Scientist: How does a small protein satisfy both the exposed backbone of a strand edge and the greasy helix face beside it? That is the problem on the acetolactate synthase small subunit.

The target: MSITTVTTAETTHTLSVLVENKPGVLARVASLISRRGFNIESLAVGPTEYPHMSRITLVVTTEDHVLEQLTKQLNKLIEVLKIVELERDAVRRELILVKVKVDPDQRGQVLDIIQLFGAKAEDVNSETITIEATAVPEKLDSMLKLLEPYGVRELVKSGLVAVGRGNRSITDRTQRGERFKHVRAV

The starting minibinder: GDSDALRIFTIVVNSIEDGKLKWAIITFNPKTEELRIERNKEPSPLFTEENIAALADLIVQSGRRRLAQ

Co-folded model of the target and the binder:
């Protein structure tokens, strides 16, 4: 048997996808991503400043040319209004809630870690501390690694939200006469 | 340790419709294969059973793929 393992260079991309709030739009987006075998890191959907539009913040790891095919296919969905690939320096934030098991003589050490990362102790009792932190994912990962030895009892992540820097917005009109038309990610 | 907790995948969907917050949270731990879906019961076009099922399937596939790397 001759099996060739191909090592592909995959990179992480953040897409901001503007959609109409219509039945089935999320199922169609999810099915498209799943059928193509993309490995998502994060997906968050929330409202925008326009009442009937939502923003999907999607973090995927894939090869660049495969991402272009995903973007093309997403743009074919009627409810998808605009897609922008955000730069690596975009404003990125994720919130986590993490519950850590803490023996009584270790509580101060955990509280020091919380303060080091600018997090908050939201609930403290004799057996656990529940921590809230909002930061870039890399900083949250560092904090979680320091908390692991104490015992992570529960972890919830919000998924990444992100916006580009500067004075342009995904909701801006792209050209005269073209309102909320599909704009392919560059 | 609990290093496996770092690999929990989460999808959060929220919207504000008619002044009310609508939300769903889907979490998947690929190591334990535990899938959890939480949502408020208020109707929303974003939170249909079809939409939630599709998002759950996506997060499960993504989590399994990442673990197998």

Colleague: The binder pairs its strand, around V12, with target L43 and V45, and lays its helix across target L26, A30 and I40. Every structure and verdict on binding here is computed, not measured. Each mutant is compared with the parent, the best design so far.

Scientist: What does L46K+L58F do?

Colleague: It underperforms in silico. In the parent, loop residue L46 touches target L26, while helix residue L58 nestles among target A30, I33, S34 and I40. The mutant cannot be placed reliably, so its contacts offer no explanation.

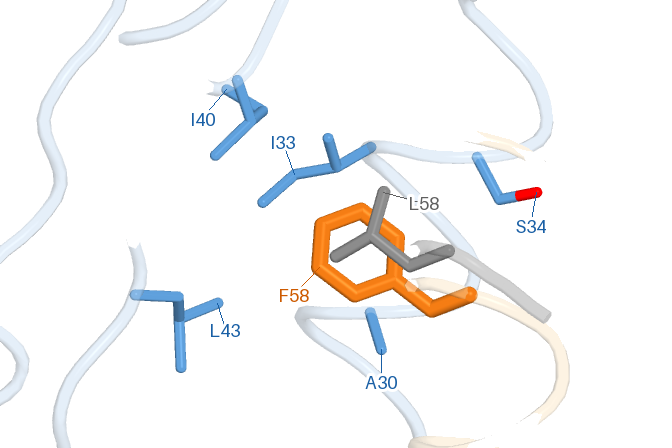
Binder L58F beside target A30, I33, S34 and I40, with the old side chain gray, the new one orange and target residues blue. In every panel, a dashed line is a polar contact in that particular model; the text follows the consensus of the predictions, so the two can differ.

Scientist: And P45A+N51D?

Colleague: This outperforms the parent in silico by a wide margin, and both substitutions carry forward. A45 largely gives up the loop proline's contact with target P23. In the helix, D51 keeps asparagine's hydrogen bond to the target backbone at A27 and adds one at G24. A carboxylate plausibly suits the free backbone NH groups where the target helix begins, though neither substitution is tested alone.

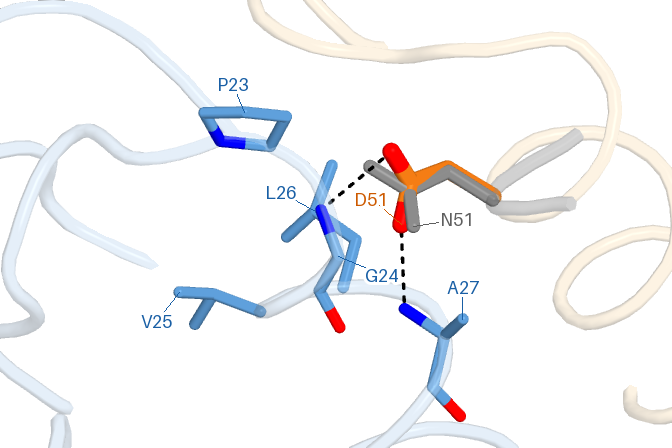
Binder N51D with target G24, L26 and A27.

Scientist: What about S3Y+L55Q?

Colleague: In silico, it underperforms. Y3, near the binder's N-terminus, gains a hydrogen bond to target D141. Q55 trades leucine's packing against target L26, A30 and L43 for a hydrogen bond to target L26's backbone, probably a poor exchange in such oily surroundings.

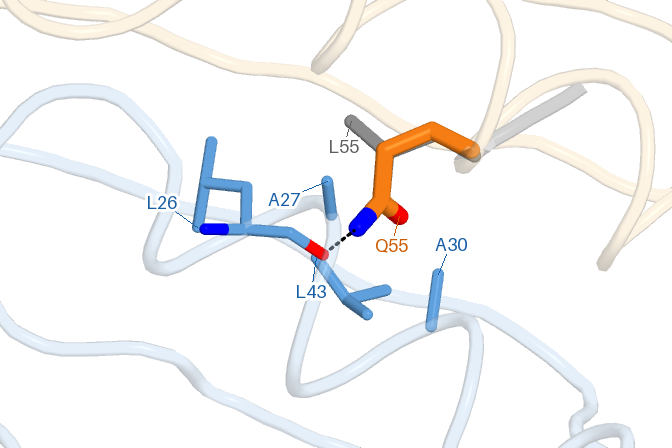
Binder L55Q with target L26, A30 and L43.

Scientist: How does L46Y+F47W+R65D fare?

Colleague: It outperforms in silico and becomes the parent. Where F47 only grazes target L26, the larger W47 reaches from its loop across target N21, L26, V45 and S54. Y46 keeps leucine's contact with target N21, while D65 still touches target N39 but loses arginine's hydrogen bond. The tryptophan's broader packing is a likely contributor, but its effect is not isolated.

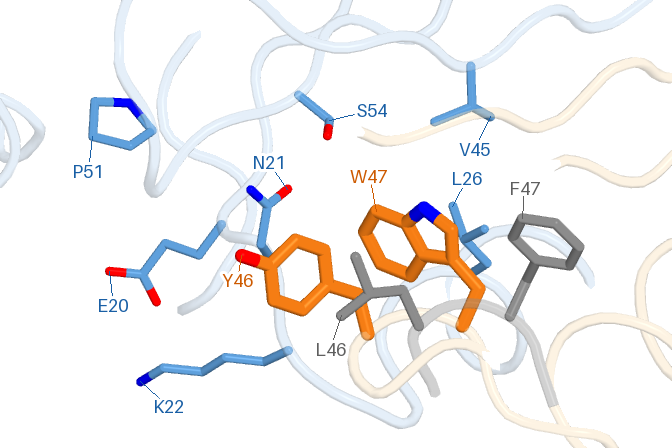
Binder F47W and L46Y with target N21, L26, V45 and S54.

Scientist: What happens with G1N+Y46S+L58V?

Colleague: The mutant underperforms in silico. N1 makes no lasting contact, and S46 hydrogen-bonds to target N21 instead of packing there. The shorter V58 no longer reaches target S34. Smaller side chains may leave both patches underfilled.

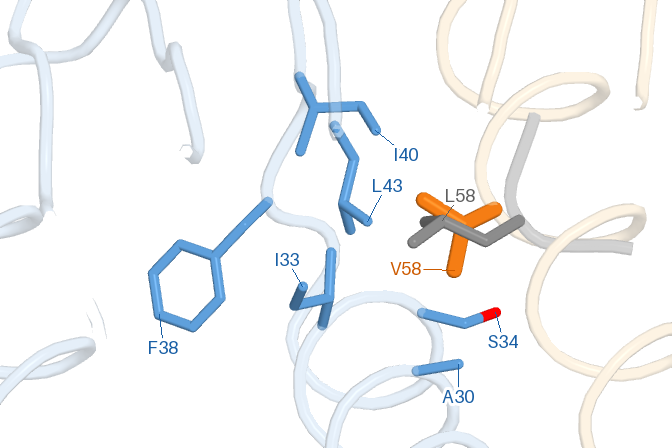
Binder L58V with target A30, I33, S34 and I40.

Scientist: And I8W+F9R+L58F?

Colleague: It underperforms heavily in silico. W8 meets target L155, as isoleucine does. R9 swaps packing on target E41 for a hydrogen bond to target I40's backbone, and F58 exchanges target A30 for L43. Binder V12 loses its backbone bond to target L43, suggesting that the added bulk disturbs strand pairing.

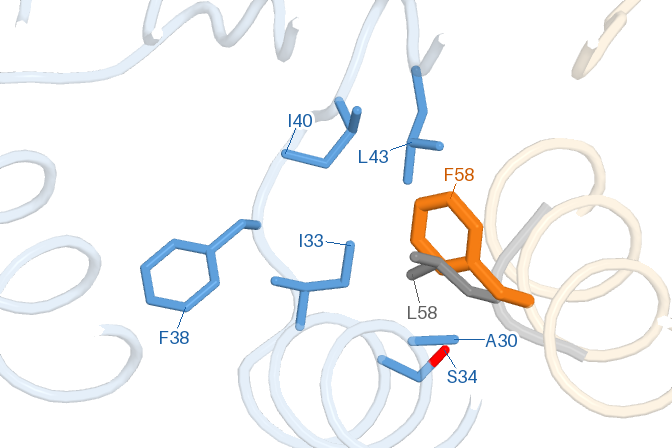
Binder L58F with target A30, I33, I40 and L43.

Scientist: What comes of L6K+V13L?

Colleague: That pair underperforms in silico. Loop residue L6 rests against target L144, E148 and V152, whereas lysine only brushes that area, despite the nearby acid. On the strand, L13 keeps valine's partners, target L26 and V45. The lost hydrophobic packing in the loop may be the greater cost.

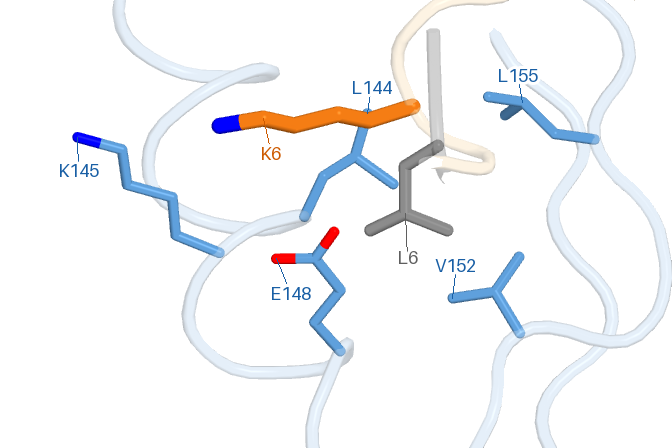
Binder L6K with target L144, E148 and V152.

Scientist: How about W47Y+A54I+L55I?

Colleague: In silico it underperforms by a lot. The parent's W47 and L55 both meet target L26, and its small A54 sits against target A27. Two beta-branched residues could strain the helix, but with no trustworthy arrangement for the mutant, that remains a guess.

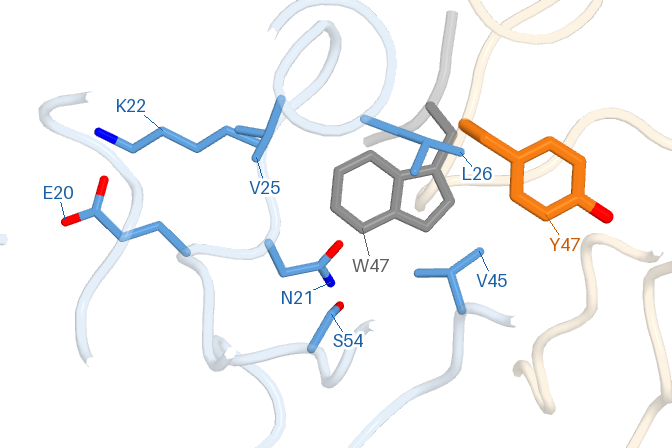
Binder W47Y with target N21, L26, V45 and S54.

Scientist: What does V12E+Y46M give?

Colleague: A mutant that underperforms in silico. E12 preserves the backbone pairing but loses valine's contact with target S158. M46 still touches target N21, although its neighbor W47 lets go of target N21 and V45. Strand and loop both seem to fit less snugly.

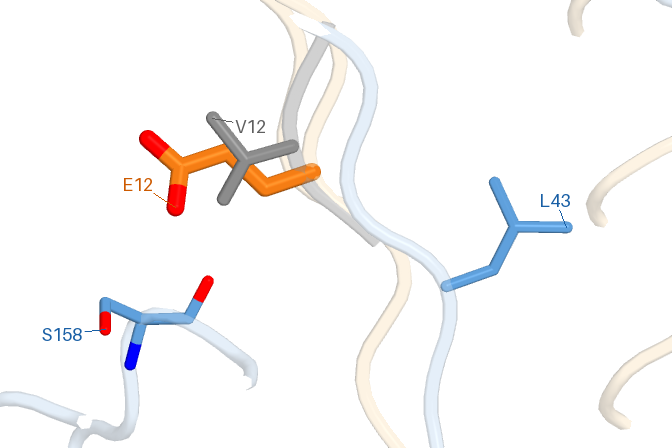
Binder V12E with target L43 and S158.

Scientist: And W47V+Q61A?

Colleague: It underperforms the parent in silico. Of tryptophan's partners, V47 retains only target L26. In the helix, A61 cannot make glutamine's hydrogen bond to target S34. Either loss could account for the result.

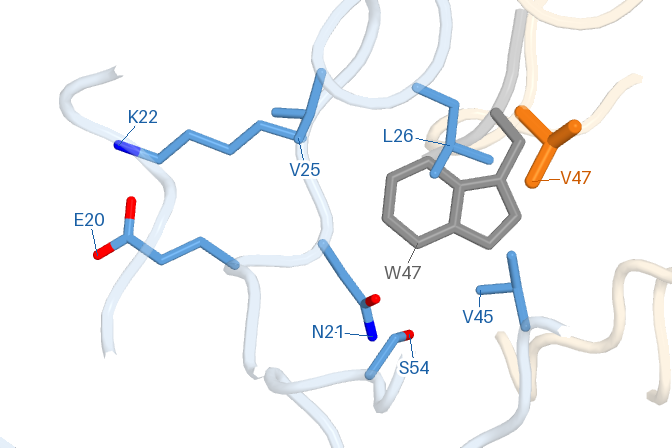
Binder W47V with target N21, L26, V45 and S54.

Scientist: Where does V12Q+W47Q+S62H land?

Colleague: It underperforms sharply in silico. Q12 keeps the backbone pairing with target V45 but not L43, and Q47 holds none of tryptophan's contacts. H62 reproduces serine's contacts with target N39 and I40, so the two glutamines look more responsible.

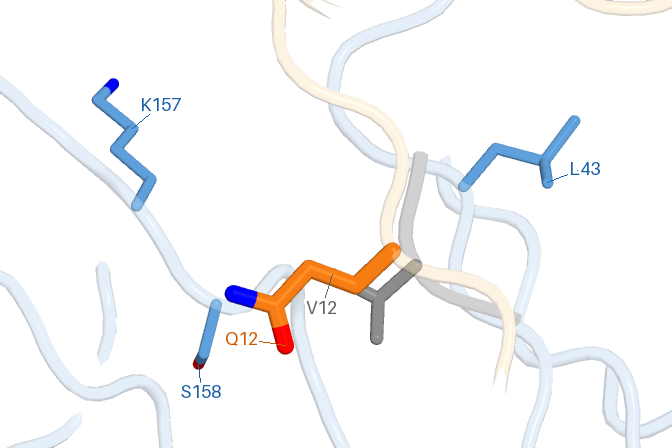
Binder V12Q with target L43, K157 and S158.

Scientist: What about S15L+Q61M?

Colleague: This one underperforms in silico. On the strand, L15 only skims the target, much like serine. M61 still lies against target S34 but lacks glutamine's hydrogen bond, which hints that this hydroxyl is better served by a polar partner.

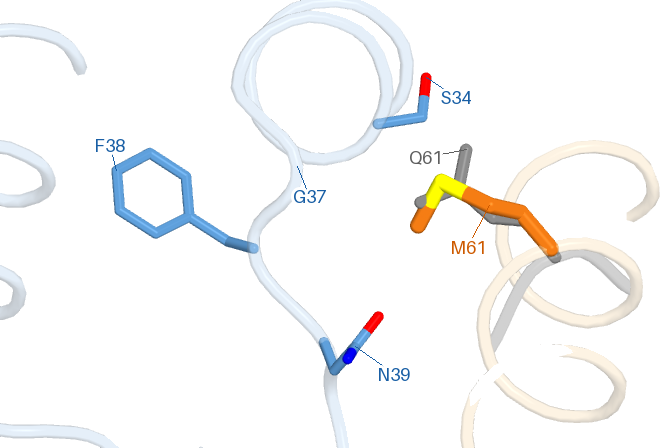
Binder Q61M with target S34, G37 and N39.

Scientist: And G1K+D2K?

Colleague: It roughly ties in silico, so the parent stays. The original residues hardly reach target K145, and neither lysine settles on the target. The tip of the chain appears indifferent to this added positive charge.

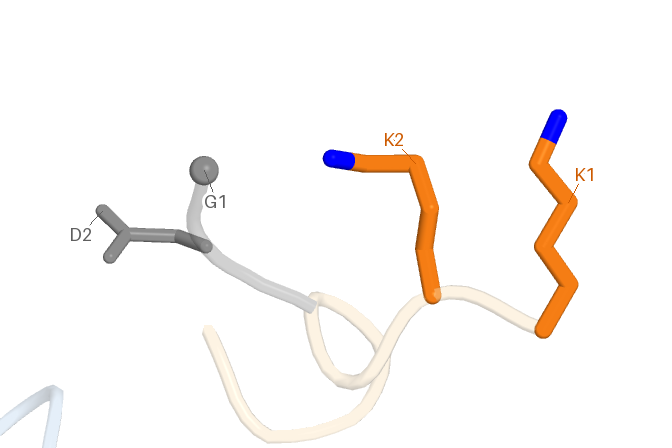
Binder G1K and D2K, with the old binder laid onto the new pose and no target residue near enough to draw.

Scientist: How does V13D+Q61N+D65K do?

Colleague: It underperforms greatly in silico, and the binder shifts position. D13 abandons valine's packing on target L26 and V45, the shorter N61 loses the hydrogen bond to target S34, and K65 moves from target N39 to G37. The cost of burying aspartate among hydrophobic side chains is a plausible cause.

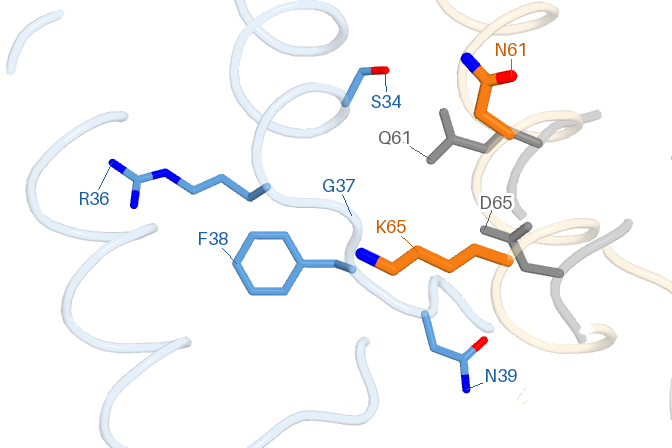
Binder Q61N and D65K with target S34, G37 and N39.

Scientist: What of S3Q+I11V+L55I?

Colleague: It runs about level in silico and is not kept. Q3 hydrogen-bonds to target V152's backbone instead of target E148. V11 loses target I40 and I55 loses target L43, while binder F9 picks up target I40 and S42. Those gains may offset the losses, which include V12's backbone bond to target L43.

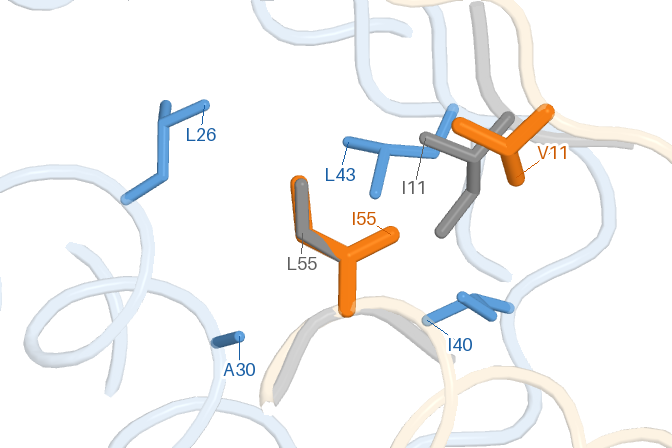
Binder L55I and I11V with target L26, A30, I40 and L43.

Scientist: And L58W+R66K?

Colleague: By a large margin, it underperforms in silico. K66 preserves the salt bridge to target E41, and W58 keeps leucine's partners while adding target L43, so the local contacts don't explain it. Elsewhere, binder W47 loses target N21 and L26, perhaps because the bulky new ring nudges the binder.

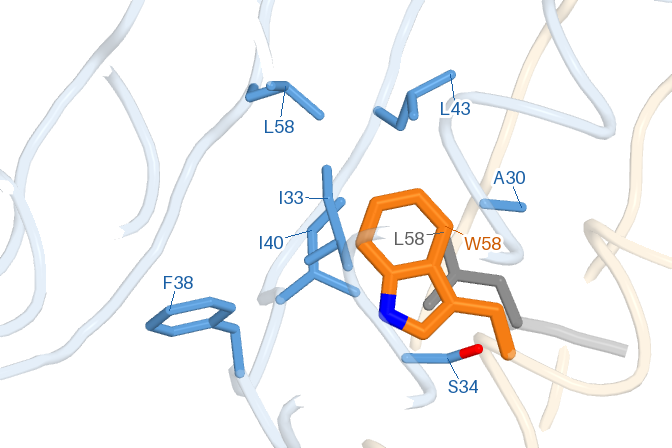
Binder L58W with target A30, I33, S34, I40, L43 and the target's own L58.

Scientist: Which design comes out best overall?

Colleague: The one carrying P45A+L46Y+F47W+N51D+R65D, which far outperforms the start in silico and has a confidently predicted interface.

Its sequence: GDSDALRIFTIVVNSIEDGKLKWAIITFNPKTEELRIERNKEPSAYWTEEDIAALADLIVQSGRDRLAQ

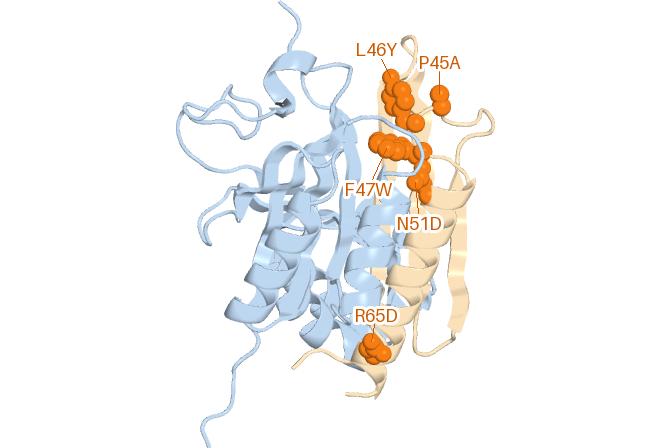
The whole final complex, with the target pale blue, the binder pale orange and side chains that differ from the start as orange spheres.

Scientist: So what does this target want from a binder?

Colleague: The predictions favor a strand whose backbone, at T10, V12 and N14, pairs with target L43 and V45, with hydrophobic I11 and V13 alongside. In the loops, they favor tryptophan at 47, spanning target N21, L26 and V45, and leucine at 6 against target L144. Along the helix, they favor aspartate at 51 facing the target backbone around G24, aliphatic side chains at 55 and 58, glutamine at 61 for target S34, and a positive charge at 66 for target E41.

They disfavor charged or polar replacements at binder positions 6, 12, 13 and 55, smaller residues at 47, and either valine or aromatics in place of L58. Since the substitutions always come in groups, each single-position preference is an inference.